The target is a DUF4240 domain-containing protein from Streptomyces.

Target sequence (residues written without a prefix): MIDTFWKMVDAQLNELKKAKTADDVIKILGETREGEAFFAGGSGDDVMGALFGAGWSLEWAEADYYWLMKAPDGSQITYIEGDVYRGDKR

Starting antibody Fv (heavy chain H: and light chain L:, each numbered sequentially): VH: QVQLQESGPGLVKPSETLSLTCSISGVSISDRKWSWIRQSPGKGLEWIGYIIGDRYAFYNPSLKSRLTISVDTSKNQFSLKITSVTAADTAVYYCASTRLSPSQLFDYWGQGTPVTVSS VL: EIVLTQSPATLSVSPGGRASLSCRASQSISNYLSWYQQKPGQAPRLVIYGASNRATDISPRFSGSRSGTDFNLTISRMQSGDFAVYFCQQGYRSPRTFGQGTKLEIK

Co-folded model of the target and the binder:
């Protein structure tokens, strides 16, 4: 019961390992807060790791909670403390 | 079954460069995050930094100017260099790994290798 | 940098007893708190991750909990192999940081 949230987070991270575009990421996360999507698991490092597994590249990082990655198709996401945006939002 | 083993000199002179290697078996280096962690007699455990496969390294800001973490994929090894060492760098050094995601936990560790900086 | 403060520094418990170890984070780290056991001459061993999940092959006698930024490790029915140093570690943000440790010793 208490691990239902963490099972959902694990499932999202597993789906992110298959994401090929910024649109895929937005769709997989699904929730919103400030950005176009929101990762509720808390660690941007986990999102970054999943996307490395899907073939994305890191364009810049100020911290593991504040970065830009580029998908295999060239589309980009910016991650800011859980909030996810298409494109470069530095 | 993932196995990690540290190697390198146990004694380093002050102002010189500490250099360690971690040999990995049971998994491809590109499939995990690889960390260096040290433990000093009086300070406990300190995370040094990690490298994501052979792509990017992130360093503890307190040590960043002196650190290099690098990968040799052909040997399935990653390494640590700390320049300009002092007595404060005396510690047992561990290599450890986490999954690419989630990566909050260090599930495989080397046995640890003691390094003394003698002045 | 996120500071983890462990207490007490040393805890004495009789075999068969119950231990409760505390770790307080200097800011919110969600559930990204792990506990490690370390015996002399050995590398740390993961016991609890995600605040309350037992690692593989860890006895149900070990349990972890969270209340805000306060985290606890509880060990029931203490056995000889449980006397060790325990560290908490946050995996929320780099730099990853560890608590200073609690030595759990036989009373």
């Amino acid at each position: 019961m208490i691990d239902t949230f963490w099972k959902m987070v694990d499932a999202q991270l597993n789906e992110l390992k298959k994401a090929k575009t910024a649109d895929d990421v937005i769709k997989i996360l699904g929730e919103t807060r400030e950005g176009e999507a929101f990762f509720a698991g808390g660690s941007g490092d986990d999102v970054m790791g999943a996307l490395f597994g899907a073939g994305w590249s890191l364009e810049w990082a100020e911290a593991d909670y504040y970065w830009l990655m580029k998908a295999p198709d060239g589309s980009q996401i910016t991650y800011i403390e859980g909030d996810v945006y298409r494109g470069d939002k530095r | 079954q993932v196995q990690l083993q540290e190697s390198g000199p146990g004694l380093v002179k002050p102002s010189e460069t500490l250099s360690l290697t971690c040999s990995i078996s049971g998994v491809s280096i590109s499939d995990r995050k690889w960390s260096w962690i040290r433990q000093s007699p009086g300070k406990g455990l300190e995370w040094i930094g990690y490298i994501i496969g052979d792509r990017y390294a992130f360093y503890n800001p307190s040590l960043k100017s002196r650190l290099t973490i690098s990968v040799d994929t052909s040997k399935n090894q990653f390494s640590l260099k700390i320049t300009s060492v002092t007595a404060a760098d005396t510690a047992v050094y561990y290599c450890a790994s986490t999954r690419l995601s989630p990566s909050q936990l260090f599930d495989y560790w080397g046995q640890g290798t003691p390094v003394t900086v003698s002045s | 940098e996120i500071v983890l403060t462990q207490s007490p520094a040393t805890l004495s418990v009789s075999p068969g007893g119950r231990a409760s170890l505390s770790c307080r984070a200097s800011q919110s780290i969600s559930n990204y708190l792990s506990w490690y056991q370390q015996k002399p001459g050995q590398a740390p061993r993961l016991v609890i991750y995600g605040a309350s999940n037992r690692a593989t092959d860890i006895s149900p006698r070990f349990s972890g909990s969270r209340s805000g930024t306060d985290f606890n490790l509880t060990i029931s029915r203490m056995q000889s192999g449980d006397f060790a140093v325990y560290f908490c570690q946050q995996g929320y943000r780099s730099p990853r940081t560890f608590g200073q440790g609690t030595k759990l010793e036989i009373k």

All structures and binding effects described here are computed predictions, and none has been measured.

## Round 1

H:Y56→P/H:L100→Y/H:P102→F/L:R93→I is predicted to destabilize the complex severely. In the starting design, H:Y56 in CDR-H2 lies against F52 and L58 and hydrogen-bonds to the L58 backbone, while L:R93 in CDR-L3 rests on Y65 and pairs with E81. In CDR-H3, H:L100 covers G49 and H:P102 only grazes the target. The variant cannot be placed reliably, but losing an aromatic ring and a salt bridge together is a plausible cause. The starting design remains the incumbent, the best so far.

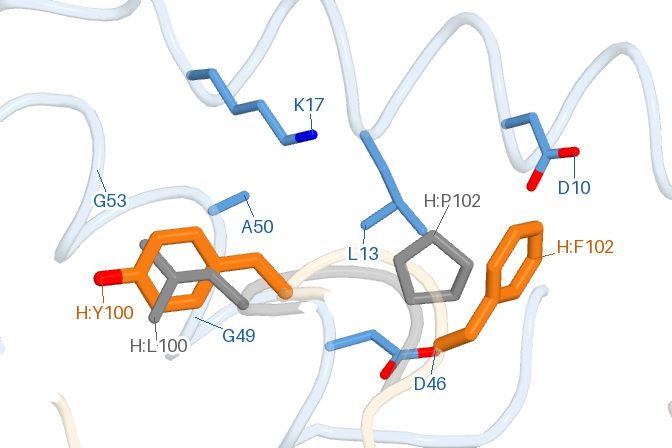
H:L100→Y and H:P102→F overlaid on the earlier pose near D10, D46 and G49, with old side chains gray, new ones orange and target residues blue. Only one of the repeated predictions is pictured each time, with dashes for its possible hydrogen bonds; some don't hold up in repeat predictions, and the text doesn't count them.

## Round 2

H:R55→Q/H:S101→G/H:P102→R is expected to enhance affinity. H:R102 forms a salt bridge with the helical D10, which proline only brushed, and H:Q55 reaches F52 where arginine had no stable contact. H:G101 keeps the hydrogen bond to D46 but gives up serine's packing and its bond to K17.

The binder shifts, bringing H:R99 to D10 and H:Q104 to D45, while H:K33, H:Y56 and H:S103 lose hydrogen bonds. Better charge pairing at D10 may outweigh those losses. This variant becomes the incumbent.

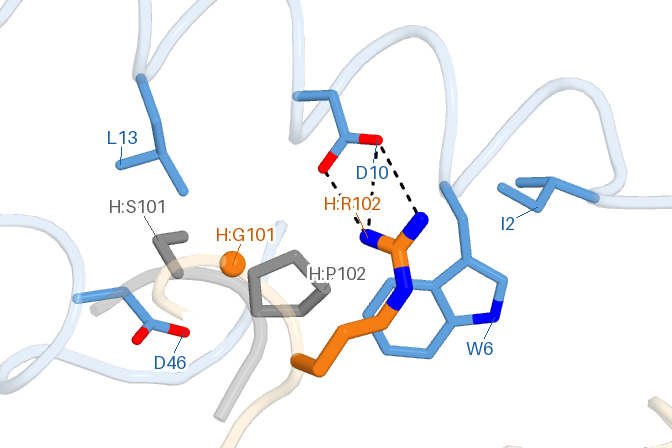
H:S101→G and H:P102→R near W6, D10 and D46, with the old binder overlaid on the new pose.

## Round 3

A large reduction in affinity is expected from H:R99→Y/H:Q104→T/L:Y92→N. Tyrosine lacks the charge that pairs H:R99 with D10, and threonine may be too short to replace the H:Q104 hydrogen bond to D45. L:Y92 only skims G42. The variant's placement is uncertain, so the new contacts are unknown. The incumbent stays.

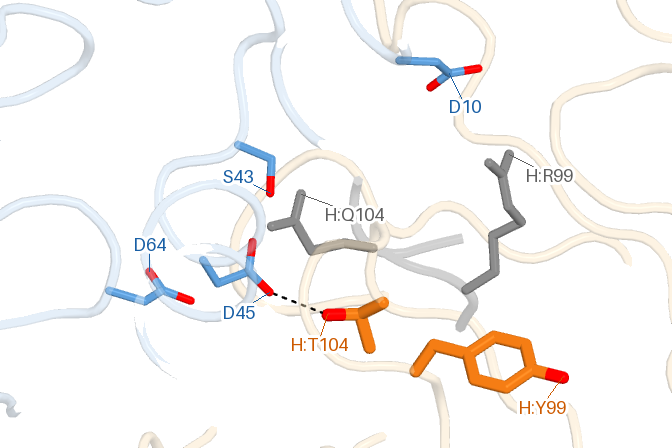
H:Q104→T and H:R99→Y beside D10, S43 and D45.

## Round 4

H:R32→H/H:D54→E/H:Q104→F is predicted to stabilize the complex. Neither H:32 nor H:54 holds a steady contact before or after. H:F104 trades glutamine's hydrogen bond to D45 for packing against the same residue, and H:K33 and H:I52 gain packing on D45 and G49. A snugger fit along this helix may explain the gain. All three substitutions carry forward.

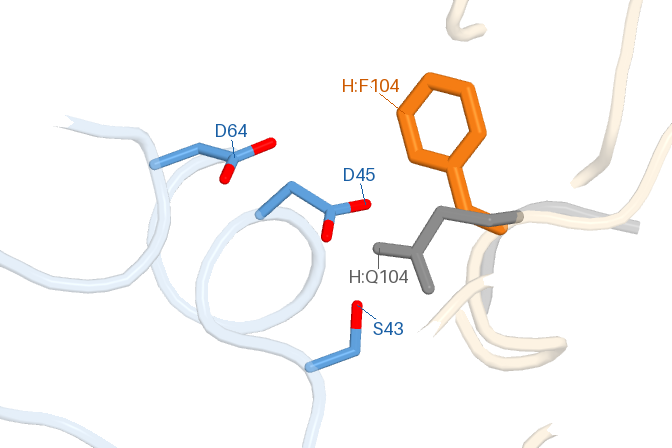
H:Q104→F next to S43, D45 and D64.

## Round 5

With H:I52→G/L:Y32→F/L:S94→T/L:R96→G, affinity is expected to fall sharply. The glycines erase the H:I52 contact with G49 and the L:R96 salt bridges to D45 and D64. In CDR-L1, L:F32 still packs against W6 and the glycine loop, but lacks the hydroxyl for tyrosine's hydrogen bonds to the G41 and G42 backbone. L:T94 gains a hydrogen bond to D64, apparently too little compensation. The binder moves, separating H:Y56 from L58 and H:L100 from G49. The variant is dropped.

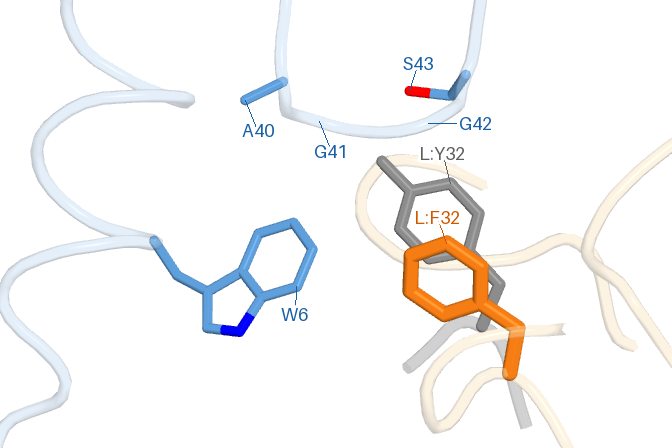
L:Y32→F among W6, G41 and G42.

## Round 6

H:L100→E/L:Y49→G/L:R93→V/L:R96→L is predicted to destabilize the complex greatly. Both CDR-L3 arginines lose the charge that pairs them with E81, D45 and D64. Glutamate replaces the leucine on G49, close to the acidic D45 and D46, and framework residue L:Y49 has no steady target contact to lose. No dependable binding mode emerges, though a charge mismatch with this acidic surface seems likely. The incumbent is unchanged.

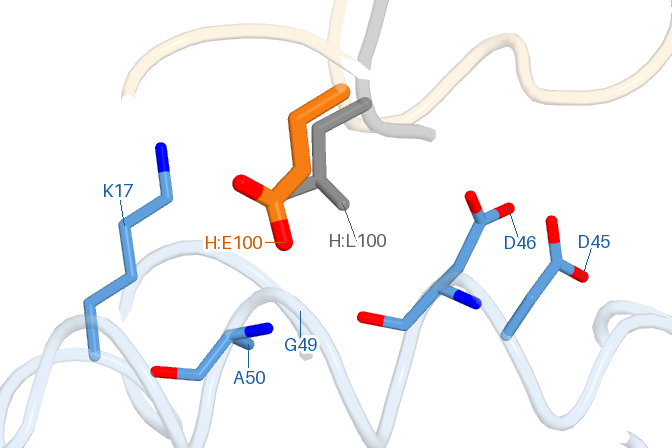
H:L100→E near D45, D46 and G49.

## Round 7

Affinity is expected to improve with H:F58→N/H:L100→F/H:L105→M/H:F106→L. H:F100 spreads across D45, D46 and G49, where leucine reached only G49. Glycine leaves a helix surface exposed, which may suit a flat ring. H:N58 surrenders phenylalanine's packing on M48, A61, A63 and D64, while H:105 and H:106 still make no lasting contact.

Nearby, H:Y50 and H:S103 gain hydrogen bonds to D45 and D46, H:I52 moves from G49 to D45, and H:K33 loses a salt bridge to D46. This is the new incumbent.

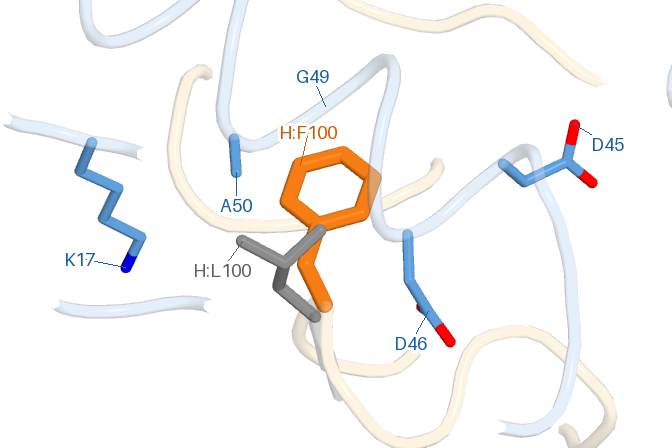
H:L100→F against D45, D46 and G49.

## Round 8

H:D31→R/H:F104→Y/L:R96→Y is expected to reduce affinity substantially. L:Y96 cannot replace arginine's salt bridges to D45 and D64. H:F104, which by now rests on W6, acquires a polar hydroxyl, and H:31 turns positive at a site that grazes K17. Any of these could contribute, and the model is too uncertain to separate them. None is kept.

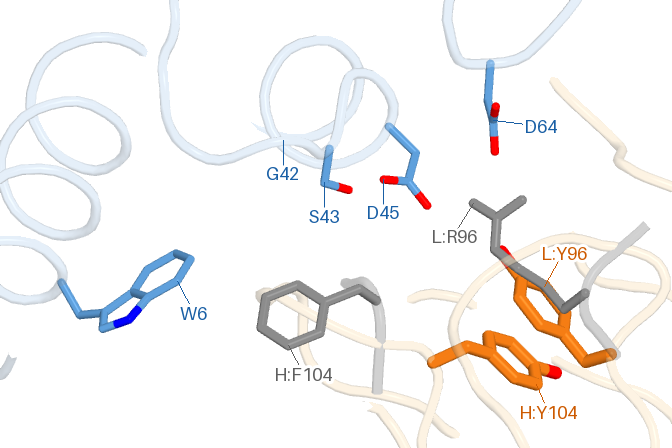
L:R96→Y and H:F104→Y near W6, D45 and D64.

## Round 9

The complex is predicted to be much less stable with H:G53→S/H:G101→S/L:G91→N. H:S101 hydrogen-bonds to D10, replacing glycine's backbone bond to D46. H:R99 loses its D10 salt bridge and H:F100 leaves D46, although H:K33 regains that residue. Serine may disturb the present CDR-H3 arrangement. H:53 still only brushes F52 and L:91 has no steady contact, but losing those glycines could also strain their loops. The incumbent stands.

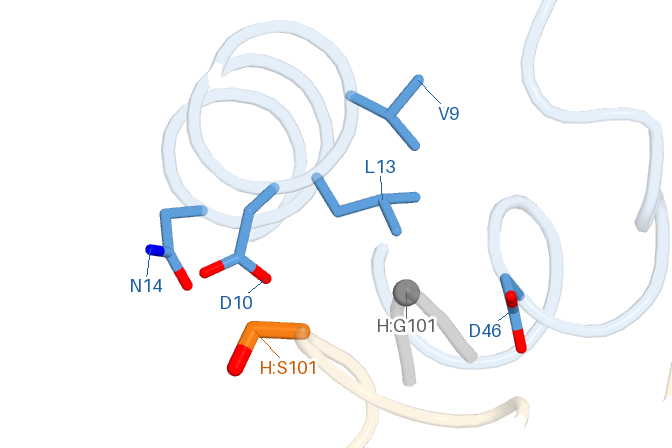
H:G101→S near D10, L13 and D46.

## Round 10

H:Y56→M/H:F104→S/L:R54→W is predicted to destabilize the complex markedly. In the incumbent, H:Y56 sits among M48, F52, L58 and A61 and hydrogen-bonds to the D64 backbone. Methionine is hydrophobic but has neither ring nor hydroxyl, and serine is probably too small to cover W6 as H:F104 does. L:R54 in CDR-L2 has no stable target contact. The variant has no trustworthy placement and is discarded.

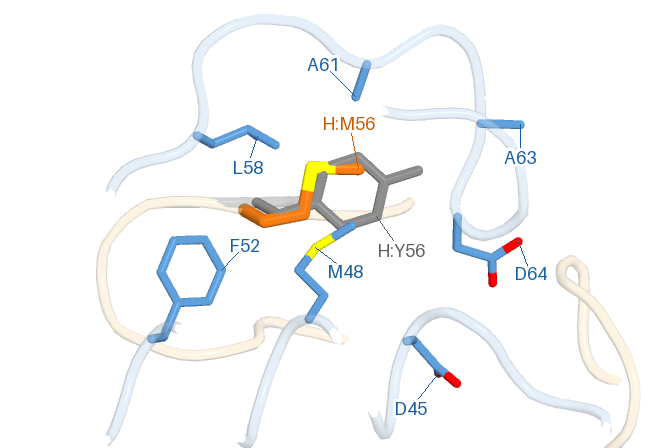
H:Y56→M among M48, F52, L58 and A61.

## Round 11

H:R99→K/H:F104→M/L:R93→K is expected to reduce affinity greatly. Both lysines preserve charge, yet H:K99 fails to hold D10, and L:K93 keeps E81 but loses Y65. Arginine's reach and flat guanidinium group may matter at these sites. H:M104 leaves W6 and just brushes D45. H:Y50, H:I52 and H:F100 also shed contacts, while H:K33 picks up D46. The incumbent is retained.

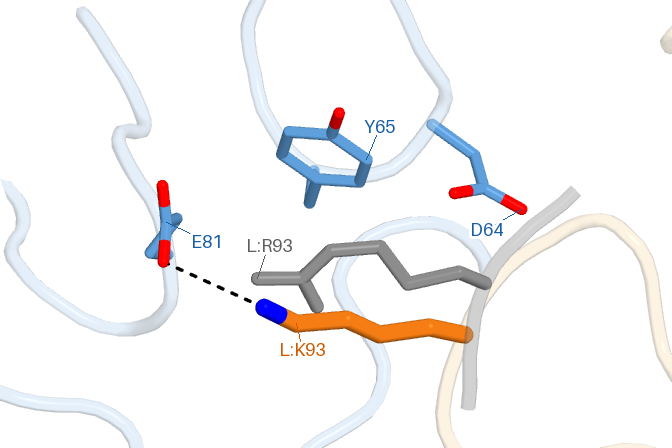
L:R93→K beside Y65 and E81.

## Round 12

Strong destabilization is predicted for H:Y56→E/H:G101→N/L:Y32→F. Glutamate puts a charge where H:Y56 meets a hydrophobic patch, and asparagine adds bulk where the H:G101 backbone bonds to D46. L:F32 lacks the hydroxyl for tyrosine's hydrogen bond, now to the A40 backbone. These remain possible causes, since the variant's position is unresolved. Nothing carries forward.

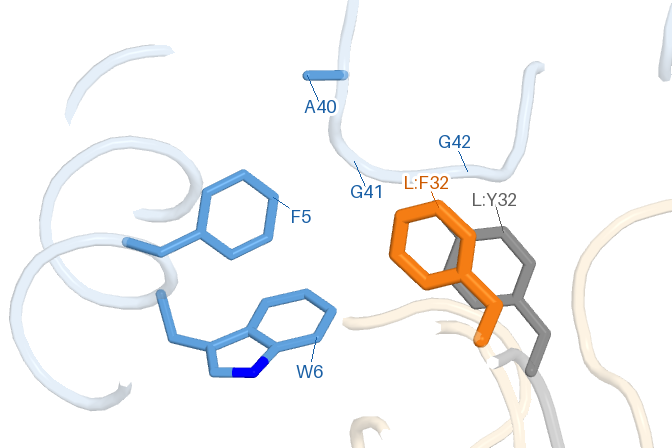
L:Y32→F near A40, G41 and G42.

## Round 13

H:I52→H/H:Y56→L/L:G91→S is expected to bring a steep drop in affinity. Polar histidine replaces an isoleucine nestled against D45, M48 and F52, and leucine shortens its neighbour H:Y56 and removes its hydrogen bonding. L:G91 makes no steady contact. The binding mode is unclear, but with leucine and methionine both appearing in weaker variants, hydrophobicity alone may not suffice at H:56. The incumbent holds.

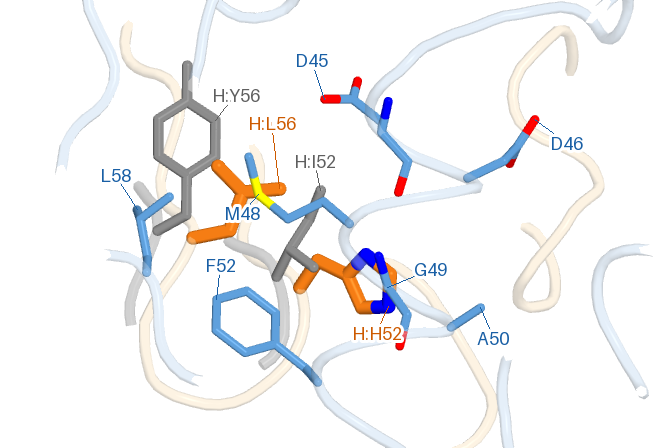
H:Y56→L and H:I52→H overlaid on the earlier pose near M48, F52 and L58.

## Round 14

H:R102→N/H:S103→R/L:R93→Y is predicted to destabilize the complex heavily. H:N102 loses both D10 and W6, and L:Y93 loses both E81 and Y65. H:R103 abandons serine's hydrogen bonds to D46 and reaches the G41 and G42 backbone and S43 instead. H:F100, H:F104 and L:Y32 lose packing, though H:K33 gains D46. An arginine one position along does not appear to replace H:R102. The variant is set aside.

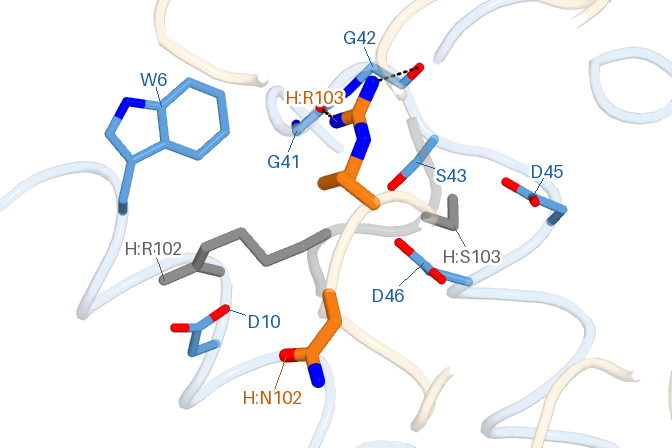
H:S103→R and H:R102→N near D10, G41, G42 and D46.

## Round 15

H:N58→Q/H:T98→S/H:F100→L is expected to reduce affinity. H:58 only grazes D64 with either amide, and H:98 has no steady contact either way. Leucine at H:100 keeps G49 but loses D45 and D46. This supports a role for the ring in round 7, although neither round isolates it. The incumbent keeps its place.

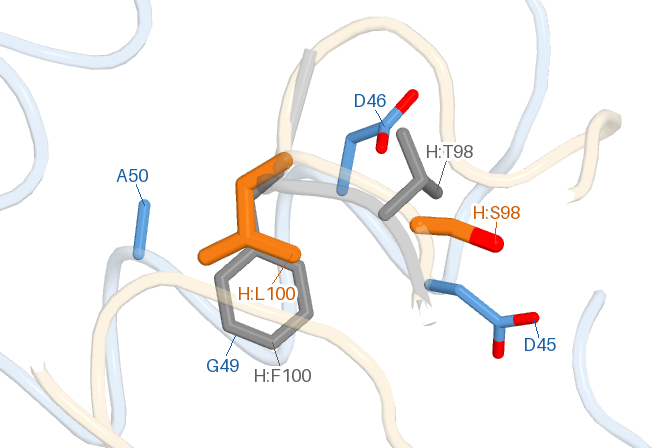
H:F100→L and H:T98→S near D45, D46 and G49.

## Round 16

A major loss of affinity is expected with H:F100→R/H:R102→I/H:F104→S. H:R100 leaves phenylalanine's site and lies against K17, putting like charges together. H:I102 loses D10 and W6, and H:S104 also loses W6. The H:R99 salt bridge and H:G101 hydrogen bond disappear too, while H:K33 trades packing on D45 for pairing with D46. Positive charge seems to help only where it meets a suitable partner. The substitutions are not adopted.

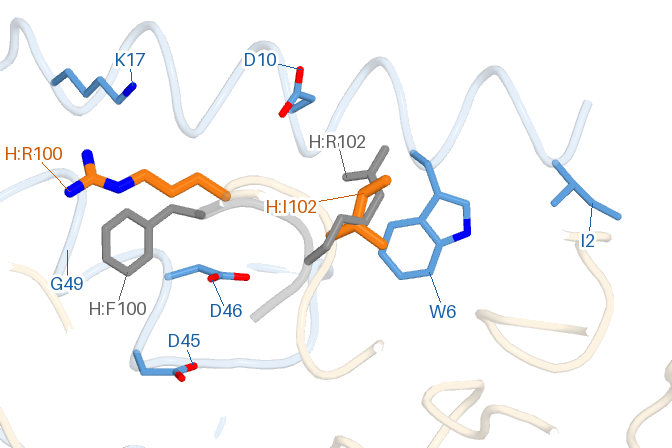
H:F100→R and H:R102→I near W6, D10 and K17.

## Final design

The best design is the round 7 variant, which also carries the substitutions from rounds 2 and 4. Its interface is modelled with confidence, and its predicted affinity is far above that of the starting design.

Final sequence: VH: QVQLQESGPGLVKPSETLSLTCSISGVSISDHKWSWIRQSPGKGLEWIGYIIGEQYANYNPSLKSRLTISVDTSKNQFSLKITSVTAADTAVYYCASTRFGRSFMLDYWGQGTPVTVSS VL: EIVLTQSPATLSVSPGGRASLSCRASQSISNYLSWYQQKPGQAPRLVIYGASNRATDISPRFSGSRSGTDFNLTISRMQSGDFAVYFCQQGYRSPRTFGQGTKLEIK

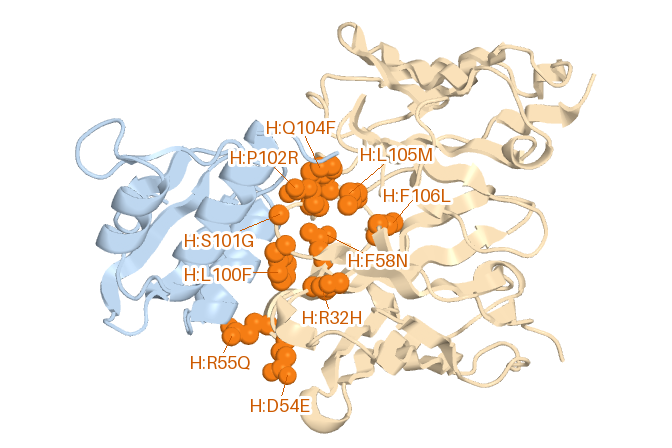
The final complex, with the target pale blue, the binder pale orange and side chains that differ from the start as orange spheres.

## What the target wants

Every round changes several residues, so preferences at single positions are inferences. The predictions favor positive charges matched to specific acidic residues: arginines at H:99 and H:102 for D10, at L:93 for E81 and at L:96 for D45 and D64, with H:K33 also on D45.

They also favor phenylalanine at H:100 over D45, D46 and G49, and at H:104 against W6. The hydrophobic patch around M48, F52 and L58 is covered by H:I52, H:Q55 and H:Y56. Small residues, H:G101 and H:S103, hydrogen-bond to D46, while H:Y50, L:S94 and L:Y32 bond to D45, D64 and the A40 backbone.

The predictions argue against replacing the paired arginines, even with lysine, and against removing the tyrosines at H:56 and L:32. They also disfavor enlarging H:101 or H:103, and placing either charge at H:100, which lies between the aspartates and K17.